Swaps in a minibinder against enterobactin synthase component D

The target was enterobactin synthase component D from Pseudomonadales.

Target sequence: MHAVEQPANIRQAATKRRAEFLAGRLCARAAIDQLTGRNEIPGIGKHHAPLWPEGLCGSITHSDGYAAALAARRSDWRSLGLDIETLLEEQQAIELAREILTLQERQRLLSQEHAFEVTLAFSLKESLFKALYPLSGTRFYFEHAELLEWQTDGYARLRLLTDLSSEWCRGREFVGRFELKERQLLTLVAIPSEL

Starting binder: MRLREIVRKFFENGPEDADPVIVFEVRENGKKFYLALAPPERIEEVEEIPVPDVLGDDLDEEELREFLREELNMDEEEIEEFFEDR

Folding the sequences together gives this model.
Amino acid sequence: MHAVEQPANIRQAATKRRAEFLAGRLCARAAIDQLTGRNEIPGIGKHHAPLWPEGLCGSITHSDGYAAALAARRSDWRSLGLDIETLLEEQQAIELAREILTLQERQRLLSQEHAFEVTLAFSLKESLFKALYPLSGTRFYFEHAELLEWQTDGYARLRLLTDLSSEWCRGREFVGRFELKERQLLTLVAIPSEL
Amino acid sequence: MRLREIVRKFFENGPEDADPVIVFEVRENGKKFYLALAPPERIEEVEEIPVPDVLGDDLDEEELREFLREELNMDEEEIEEFFEDR
């Protein structure tokens, strides 16, 4: 049996992903314009990471038809991580909890809001990874970070559970921010520069 | 502007006029970063922008093909059209 032609709905899905990618780059361009006055677009670097203009850092996310970007001067912010997620359905959250949450997280964070808490932990850990990977050069996974607490005002606190480098070691804590509107969750982690 | 206010305005109001992207200044600890967002109803306007105009020159052709294939899920026909449109 030879290859089946792609149906129109498959081509529409690829077009949607392309548009989301382009929208993410345009978001980055708009944010960079505020910083430099130039319409620069981040290139594509090693491991497909965005290449930010000199002296800048940022993060790009796109999911489920949304796109967003953060940008800042490195003199103010050493690194930024950003993520957008649609809340998991309750059954999905139950099925994914063991992959996303550590045992201690499951024991500590259990509540009637399983979908929210699992989605929040997933998204904050993605934002943390995006913020730390440019600094450490070391990949880490869901079991290597822990969501310690969150508050309804959008504050969250995360802890690293493994050594990524001499600077980014086990026990380091990070502030995360989040906001939920209906079923869309935006999270970010911002690592300040010293001073 | 606080993140909560930014996200509420983005999801409730969207871009008001000509620009599909909304940009906000965020301040944390006296330092700023910018958050830009594009809602779904505005993303289809982006499809009219040629991809080469938004990608930099930092990737060689093989790396760019791999990116288009793996990250954007383009088939080989779409990839060839991308390079023919350059």
């Amino acid at each position: 049996m030879h290859a089946v032609e792609q149906p129109a709905n498959i081509r529409q899905a690829a077009t949607k992903r392309r548009a989301e990618f382009l929208a993410g780059r345009l978001c980055a361009r708009a944010a960079i314009d505020q910083l430099t006055g130039r319409n620069e677009i981040p290139g594509i670097g090693k491991h497909h990471a965005p290449l930010w203009p000199e002296g800048l850092c940022g993060s790009i996310t796109h999911s489920d038809g949304y796109a967003a970007a953060l940008a800042a001067r490195r003199s103010d912010w050493r690194s930024l991580g950003l993520d957008i997620e649609t809340l998991l359905e309750e059954q999905q959250a139950i099925e994914l909890a063991r992959e996303i949450l550590t045992l201690q997280e499951r024991q500590r964070l259990l509540s009637q809001e399983h979908a929210f808490e699992v989605t929040l932990a997933f998204s904050l850990k993605e934002s943390l990874f995006k913020a730390l990977y440019p600094l450490s050069g070391t990949r880490f996974y869901f079991e290597h970070a822990e969501l310690l607490e969150w508050q309804t005002d959008g504050y969250a606190r995360l802890r690293l559970l493994t050594d990524l480098s001499s600077e980014w070691c086990r026990g380091r804590e990070f502030v995360g921010r989040f906001e939920l509107k209906e079923r869309q969750l935006l999270t970010l982690v911002a690592i300040p520069s010293e001073l | 502007m606080r993140l909560r206010e930014i996200v509420r305005k983005f999801f409730e109001n969207g871009p008001e006029d000509a620009d599909p992207v909304i940009v906000f200044e965020v301040r944390e600890n006296g330092k700023k970063f910018y958050l830009a967002l594009a809602p779904p109803e505005r993303i289809e306007e982006v499809e009219e922008i040629p991809v080469p105009d938004v990608l930099g020159d930092d990737l060689d052709e093989e790396e760019l093909r791999e990116f288009l294939r793996e990250e954007l899920n383009m088939d080989e026909e779409e990839i060839e059209e991308f390079f023919e449109d350059r």

All structures and binding effects here are model predictions rather than measurements, and experiments might show otherwise.

1. The swap L59H was predicted to be harmless. In a binder loop, L59 had rested against the target's I44 and G45, whereas the more polar histidine found no stable partner. The binder's I43 also left the target's Y66. These contacts seemed dispensable, and the starting design remained the current lead.

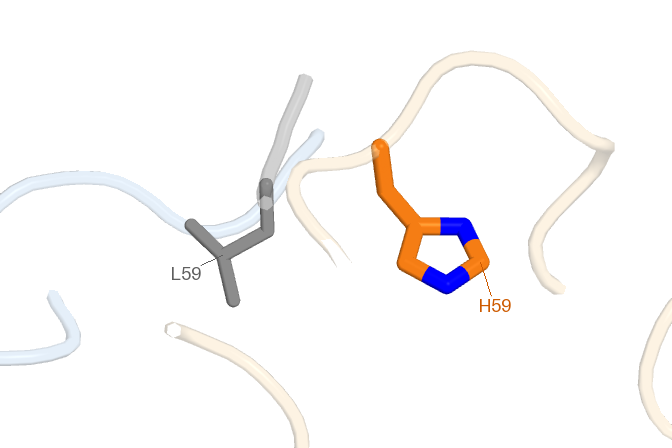
L59H, with the old binder laid onto the new pose and no target residue near enough to draw; close-ups show the old side chain in gray, the new one in orange and target residues in blue. Throughout, dashed lines are the polar contacts of just the one model drawn; the discussion ignores those that don't recur across predictions.

2. With V51L, predicted affinity stayed about level. From the binder's third helix, valine had touched the target's R18, and the longer leucine reached F21 and L22 as well. Elsewhere, binder V54 met target R25, while binder L3 left target F178. The wider nonpolar contact brought no net gain, and the swap was not kept.

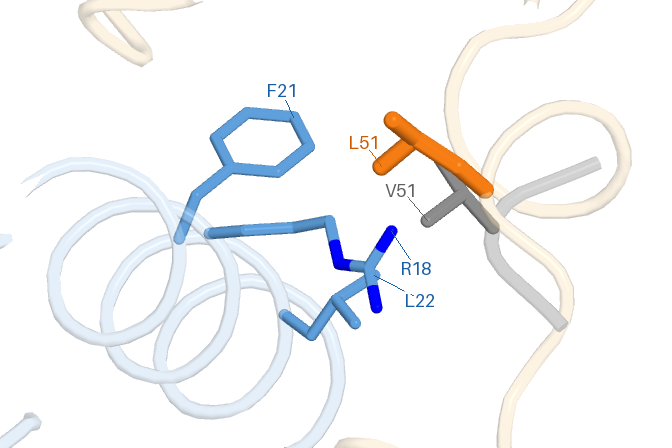
V51L beside the target's R18, F21 and L22.

3. V21P was computed to be neutral. This binder loop residue lay against the target's L26 and C27, and proline preserved those contacts while adding A30. The site apparently accepted either small nonpolar residue, even with proline's restricted backbone. The current lead retained valine.

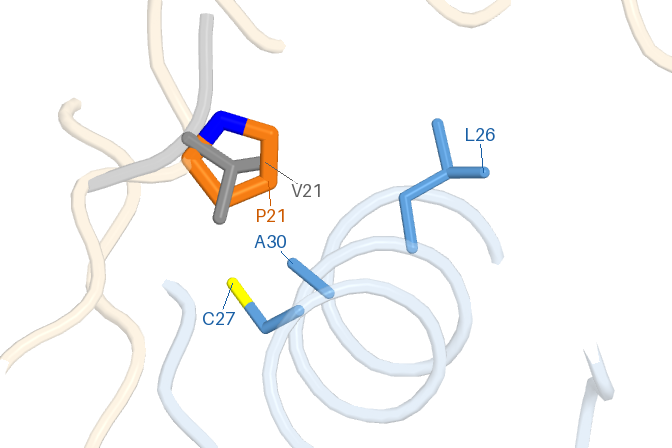
V21P with the target's L26, C27 and A30.

4. The candidate combining K32L, Y34E and L72M was predicted to bind far worse and was dropped. No reliable pose emerged. In the current lead, K32 and Y34 of the binder's second strand made backbone hydrogen bonds to target W77 and A71, respectively. The Y34 ring also lay on target A31, Q34 and L35, while L72 in the fourth helix met target F21. Putting a charge in place of that ring was a plausible cause, but no swap was tested alone.

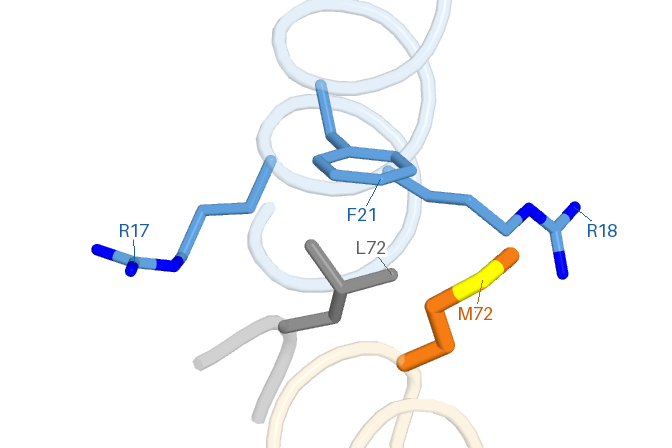
L72M, laid onto the earlier design's pose, with the target's R17, R18 and F21.

5. A36K made the binder far less likely to bind, by the model, and left its placement uncertain. A36, also in the second strand, had sat against the target's C27 while pairing backbone to backbone with A69. A long, charged lysine probably could not fit where a methyl group had allowed the chains to lie close together. Alanine stayed.

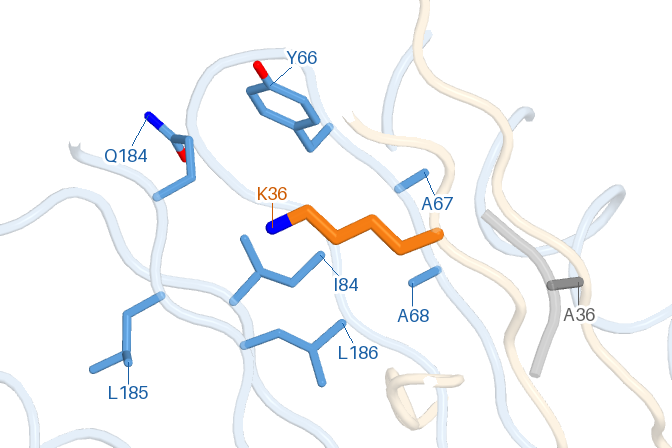
A36K, laid onto the earlier design's pose, with target residues including Y66, A67, A68 and L186.

6. E71N left predicted affinity essentially unchanged. Glutamate in the binder's fourth helix had both leaned on the target's H48 and formed a hydrogen bond with it. The shorter, neutral asparagine kept only the bond, suggesting that a negative charge was unnecessary here. The swap was not adopted.

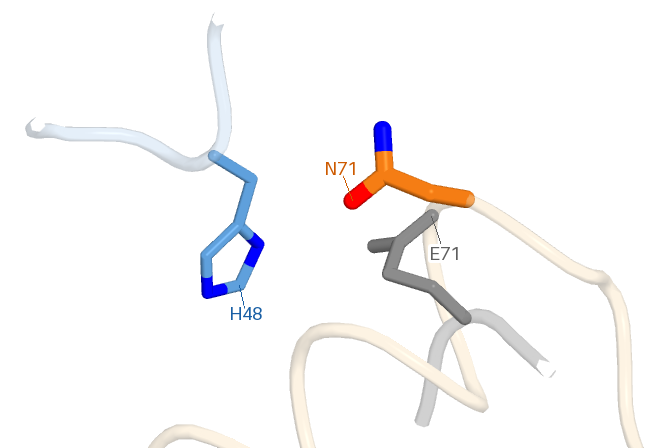
E71N next to the target's H48.

7. The candidate with P40I was predicted to bind better and became the current lead. In the binder's second helix, proline had touched the target's G65 and Y66. Isoleucine kept both, reached A19 and E20, and formed a backbone hydrogen bond with G65. Unlike proline, it has an amide hydrogen to donate, which may explain the gain. Nearby, binder I43 gave up target A19, G65 and Y66, while binder V7 and F11 picked up target K181 and E182, respectively.

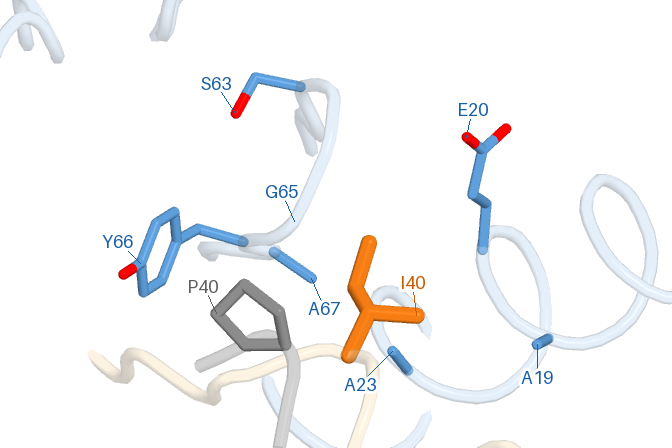
P40I among target residues including A19, E20, G65 and Y66.

8. L37F was computed to be unfavorable. Leucine in the binder's second strand had rested on the target's A68, and phenylalanine touched L186 in addition. However, the newly acquired contacts of binder V7 and F11 with target K181 and E182 disappeared. The bulky ring may have nudged the binder's first helix away, and leucine was retained.

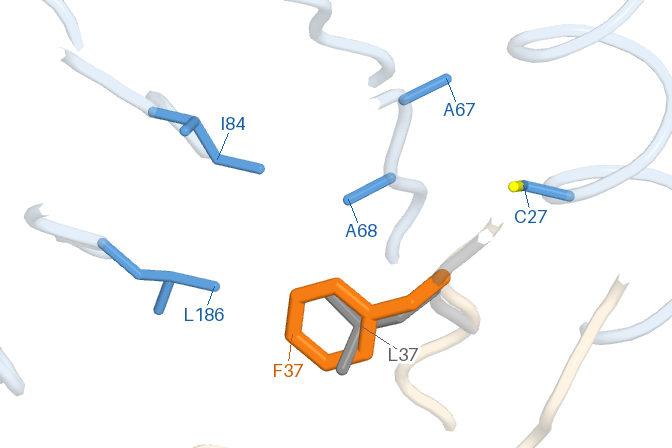
L37F with target residues including A68, I84 and L186.

9. V46D was predicted to be harmless. In the starting design, this valine of the binder's second helix had touched the target's L22, A23 and L26, but in the current lead it had no stable partner. Aspartate had none either, which probably explained why the charge was tolerated. The swap was not carried forward.

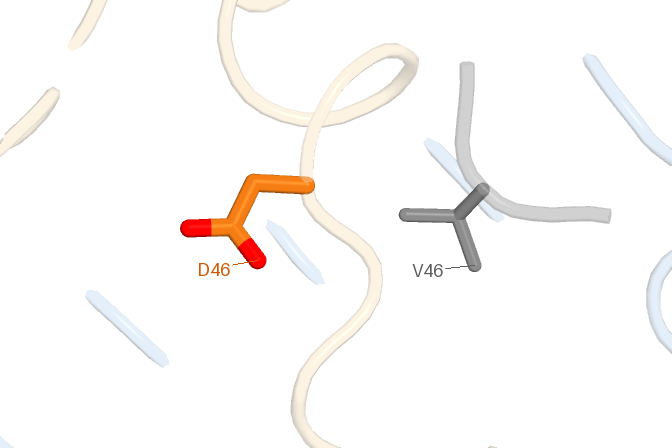
V46D, with the old binder laid onto the new pose and no target residue near enough to draw.

10. With R2E, the binder was about as likely to bind as before, by the model. Arginine at the start of the binder chain had placed a positive charge near the target's R177. Glutamate removed that like-charge pairing but only grazed R177. The position may have been too exposed for charge to matter much, and the current lead stood.

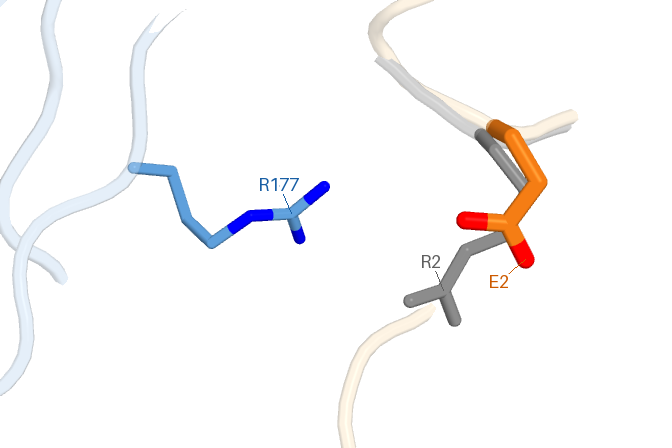
R2E near the target's R177.

11. When A38M, P50G and M74F were made together, predicted affinity increased, and the candidate became the current lead. At the end of the binder's second strand, methionine kept alanine's backbone pairing with target A67 and extended onto A23 and L26. In the loops, G50 brushed target L22, where proline had held no lasting contact, and F74 settled against target R18, which methionine had only skimmed. Binder V46 also regained target L26. Fuller packing was a reasonable explanation, though no single swap could be credited.

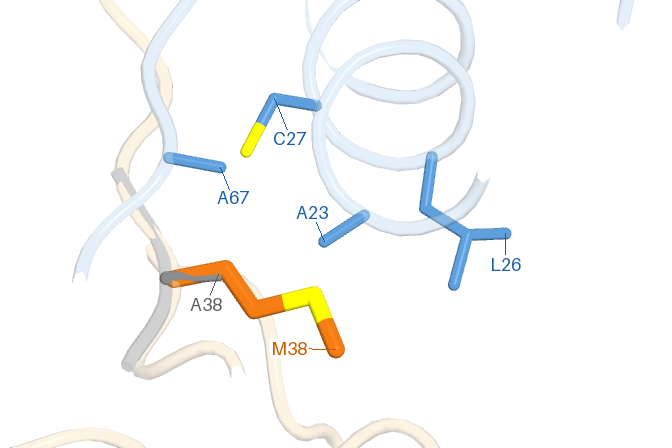
A38M with the target's A23, L26, C27 and A67.

12. F67E was predicted to be helpful and joined the current lead. Phenylalanine in the binder's fourth helix had lain against the target's F21, I44 and H48, whereas glutamate scarcely reached I44. Elsewhere, binder A36, L37 and I43 gained target A31, Y66 and E20, respectively, while binder I40 lost A19 and E20 and binder V21 lost L26. The local contacts did not explain the improvement, which may have reflected a broader resettling of the binder.

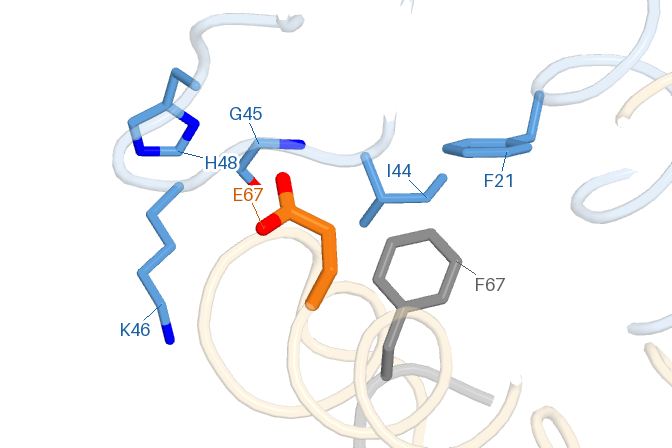
F67E with target residues including F21, I44 and H48.

13. The candidate carrying V54I was predicted to bind worse. In the binder's third helix, both residues touched the target's L22 and L26, so the extra carbon found no new partner. Binder E67 formed a salt bridge with target R25, but binder A36 lost target A31, and binder I43 lost target E20 and Y66. The larger side chain may have disturbed the neighboring fit, and valine stayed.

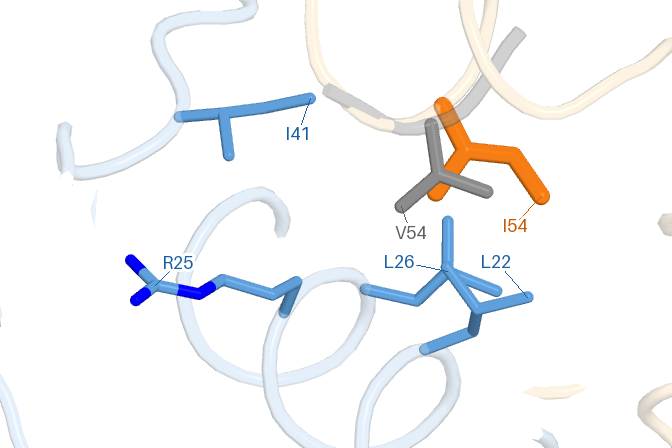
V54I with the target's L22, R25, L26 and I41.

14. L3W was predicted to be harmful. From the binder's first helix, leucine had nestled against the target's R177, F178, E179, L186 and L188, and tryptophan lost F178 and E179. Binder R8 and E12 formed salt bridges with target E179 and K181, but binder V7 and F11 slipped off target K181 and E182. The large ring seemed to shift the helix at a cost the new charge pairs did not repay. Leucine was kept.

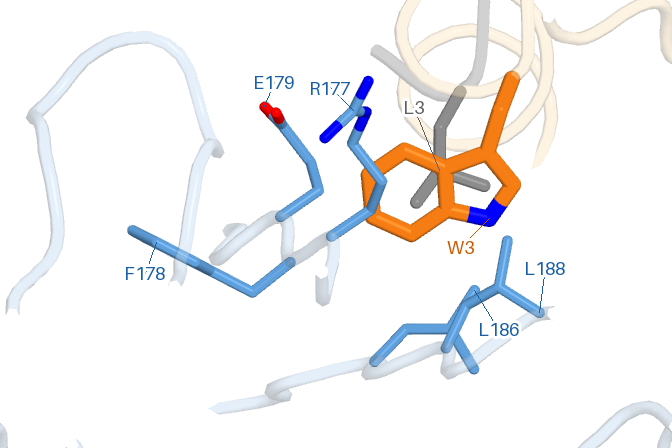
L3W with the target's R177, F178, E179, L186 and L188.

15. I43L was computed to be neither favorable nor unfavorable. Isoleucine in the binder's second helix had touched the target's A19, E20, A23 and Y66, and leucine held only A19 and E20. The position appeared tolerant of a change in branching at the same size and hydrophobicity. The current lead was unchanged.

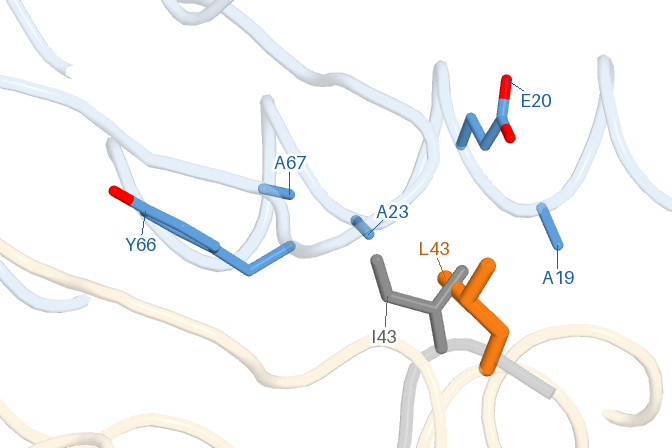
I43L with target residues including A19, E20, A23 and Y66.

16. With L37F, P39R and D58Q combined, predicted affinity decreased sharply. In the binder's second strand, F37 kept target A68 but traded Y66 for L186. R39 lay against target Y66 and formed a hydrogen bond with it, where proline had made only glancing contact. In a loop, Q58 skimmed target I41, whereas aspartate had lacked a stable partner. L37F had been unfavorable alone in an earlier lead and probably contributed, but the share of each swap was unresolved. None was kept.

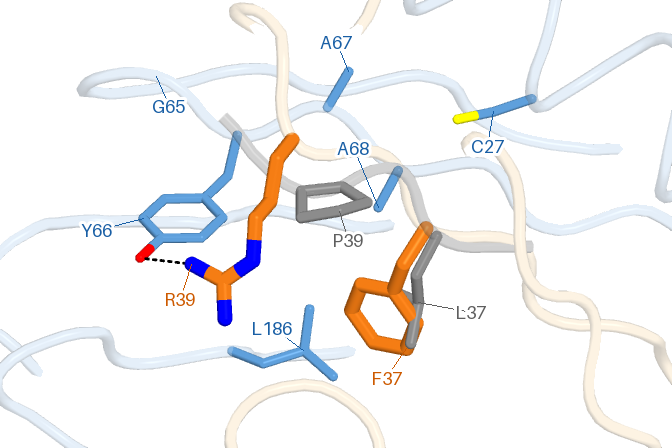
L37F and P39R with target residues including G65, Y66, A68 and L186.

17. N73G made no appreciable difference to predicted binding. In this binder loop, asparagine and glycine alike only brushed the target's R17, so removing the side chain apparently sacrificed little. The swap was not adopted.

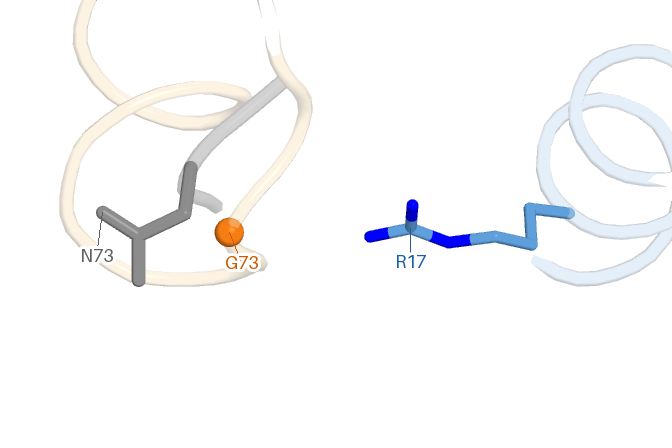
N73G near the target's R17.

The best design overall was candidate 12, which carried A38M, P40I, P50G, F67E and M74F. It was predicted to bind far better than the starting design, and its interface was modelled with confidence.

Final binder: MRLREIVRKFFENGPEDADPVIVFEVRENGKKFYLALMPIERIEEVEEIGVPDVLGDDLDEEELREELREELNFDEEEIEEFFEDR

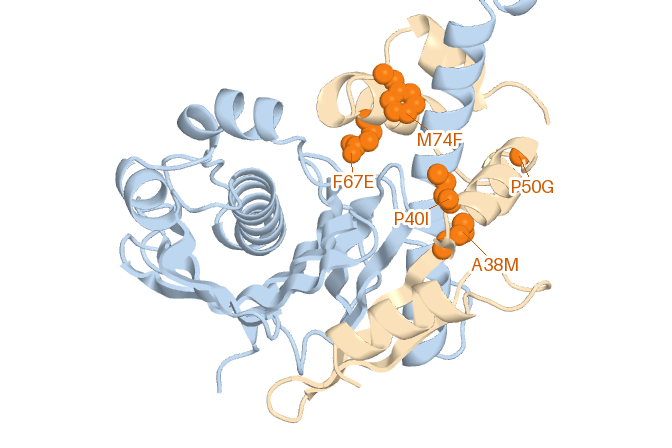
The final complex, with the target in pale blue, the binder in pale orange and side chains that differ from the start as orange spheres.

Against this target, the predictions favored a binder strand paired backbone to backbone with target A71, A69 and A67 through positions 34, 36 and 38. A non-proline residue at binder position 40, here isoleucine, extended that bonding to target G65. Along the strand, the preferred design had aromatics at 33 and 34, leucines at 35 and 37, and a small alanine at 36. Methionine at 38 reached target A23 and L26, though its separate worth was untested.

Helices supported the strand. In the binder's first helix, leucine at 3 suited the patch around target F178, L186 and L188, R4 paired with target E179, and F10 and F11 covered target Y66. Medium-sized aliphatic residues at binder positions 43 and 54 suited the target helix bearing A19, L22 and L26. Binder L64, L68, L72 and F82 gathered around target F21, and glutamate was preferred to phenylalanine at binder position 67.

The predictions disfavored lysine at binder position 36, extra bulk at 3, 37 and 54, and possibly a charge in place of Y34. Added contacts or salt bridges did not by themselves raise predicted affinity, particularly when packing elsewhere was lost.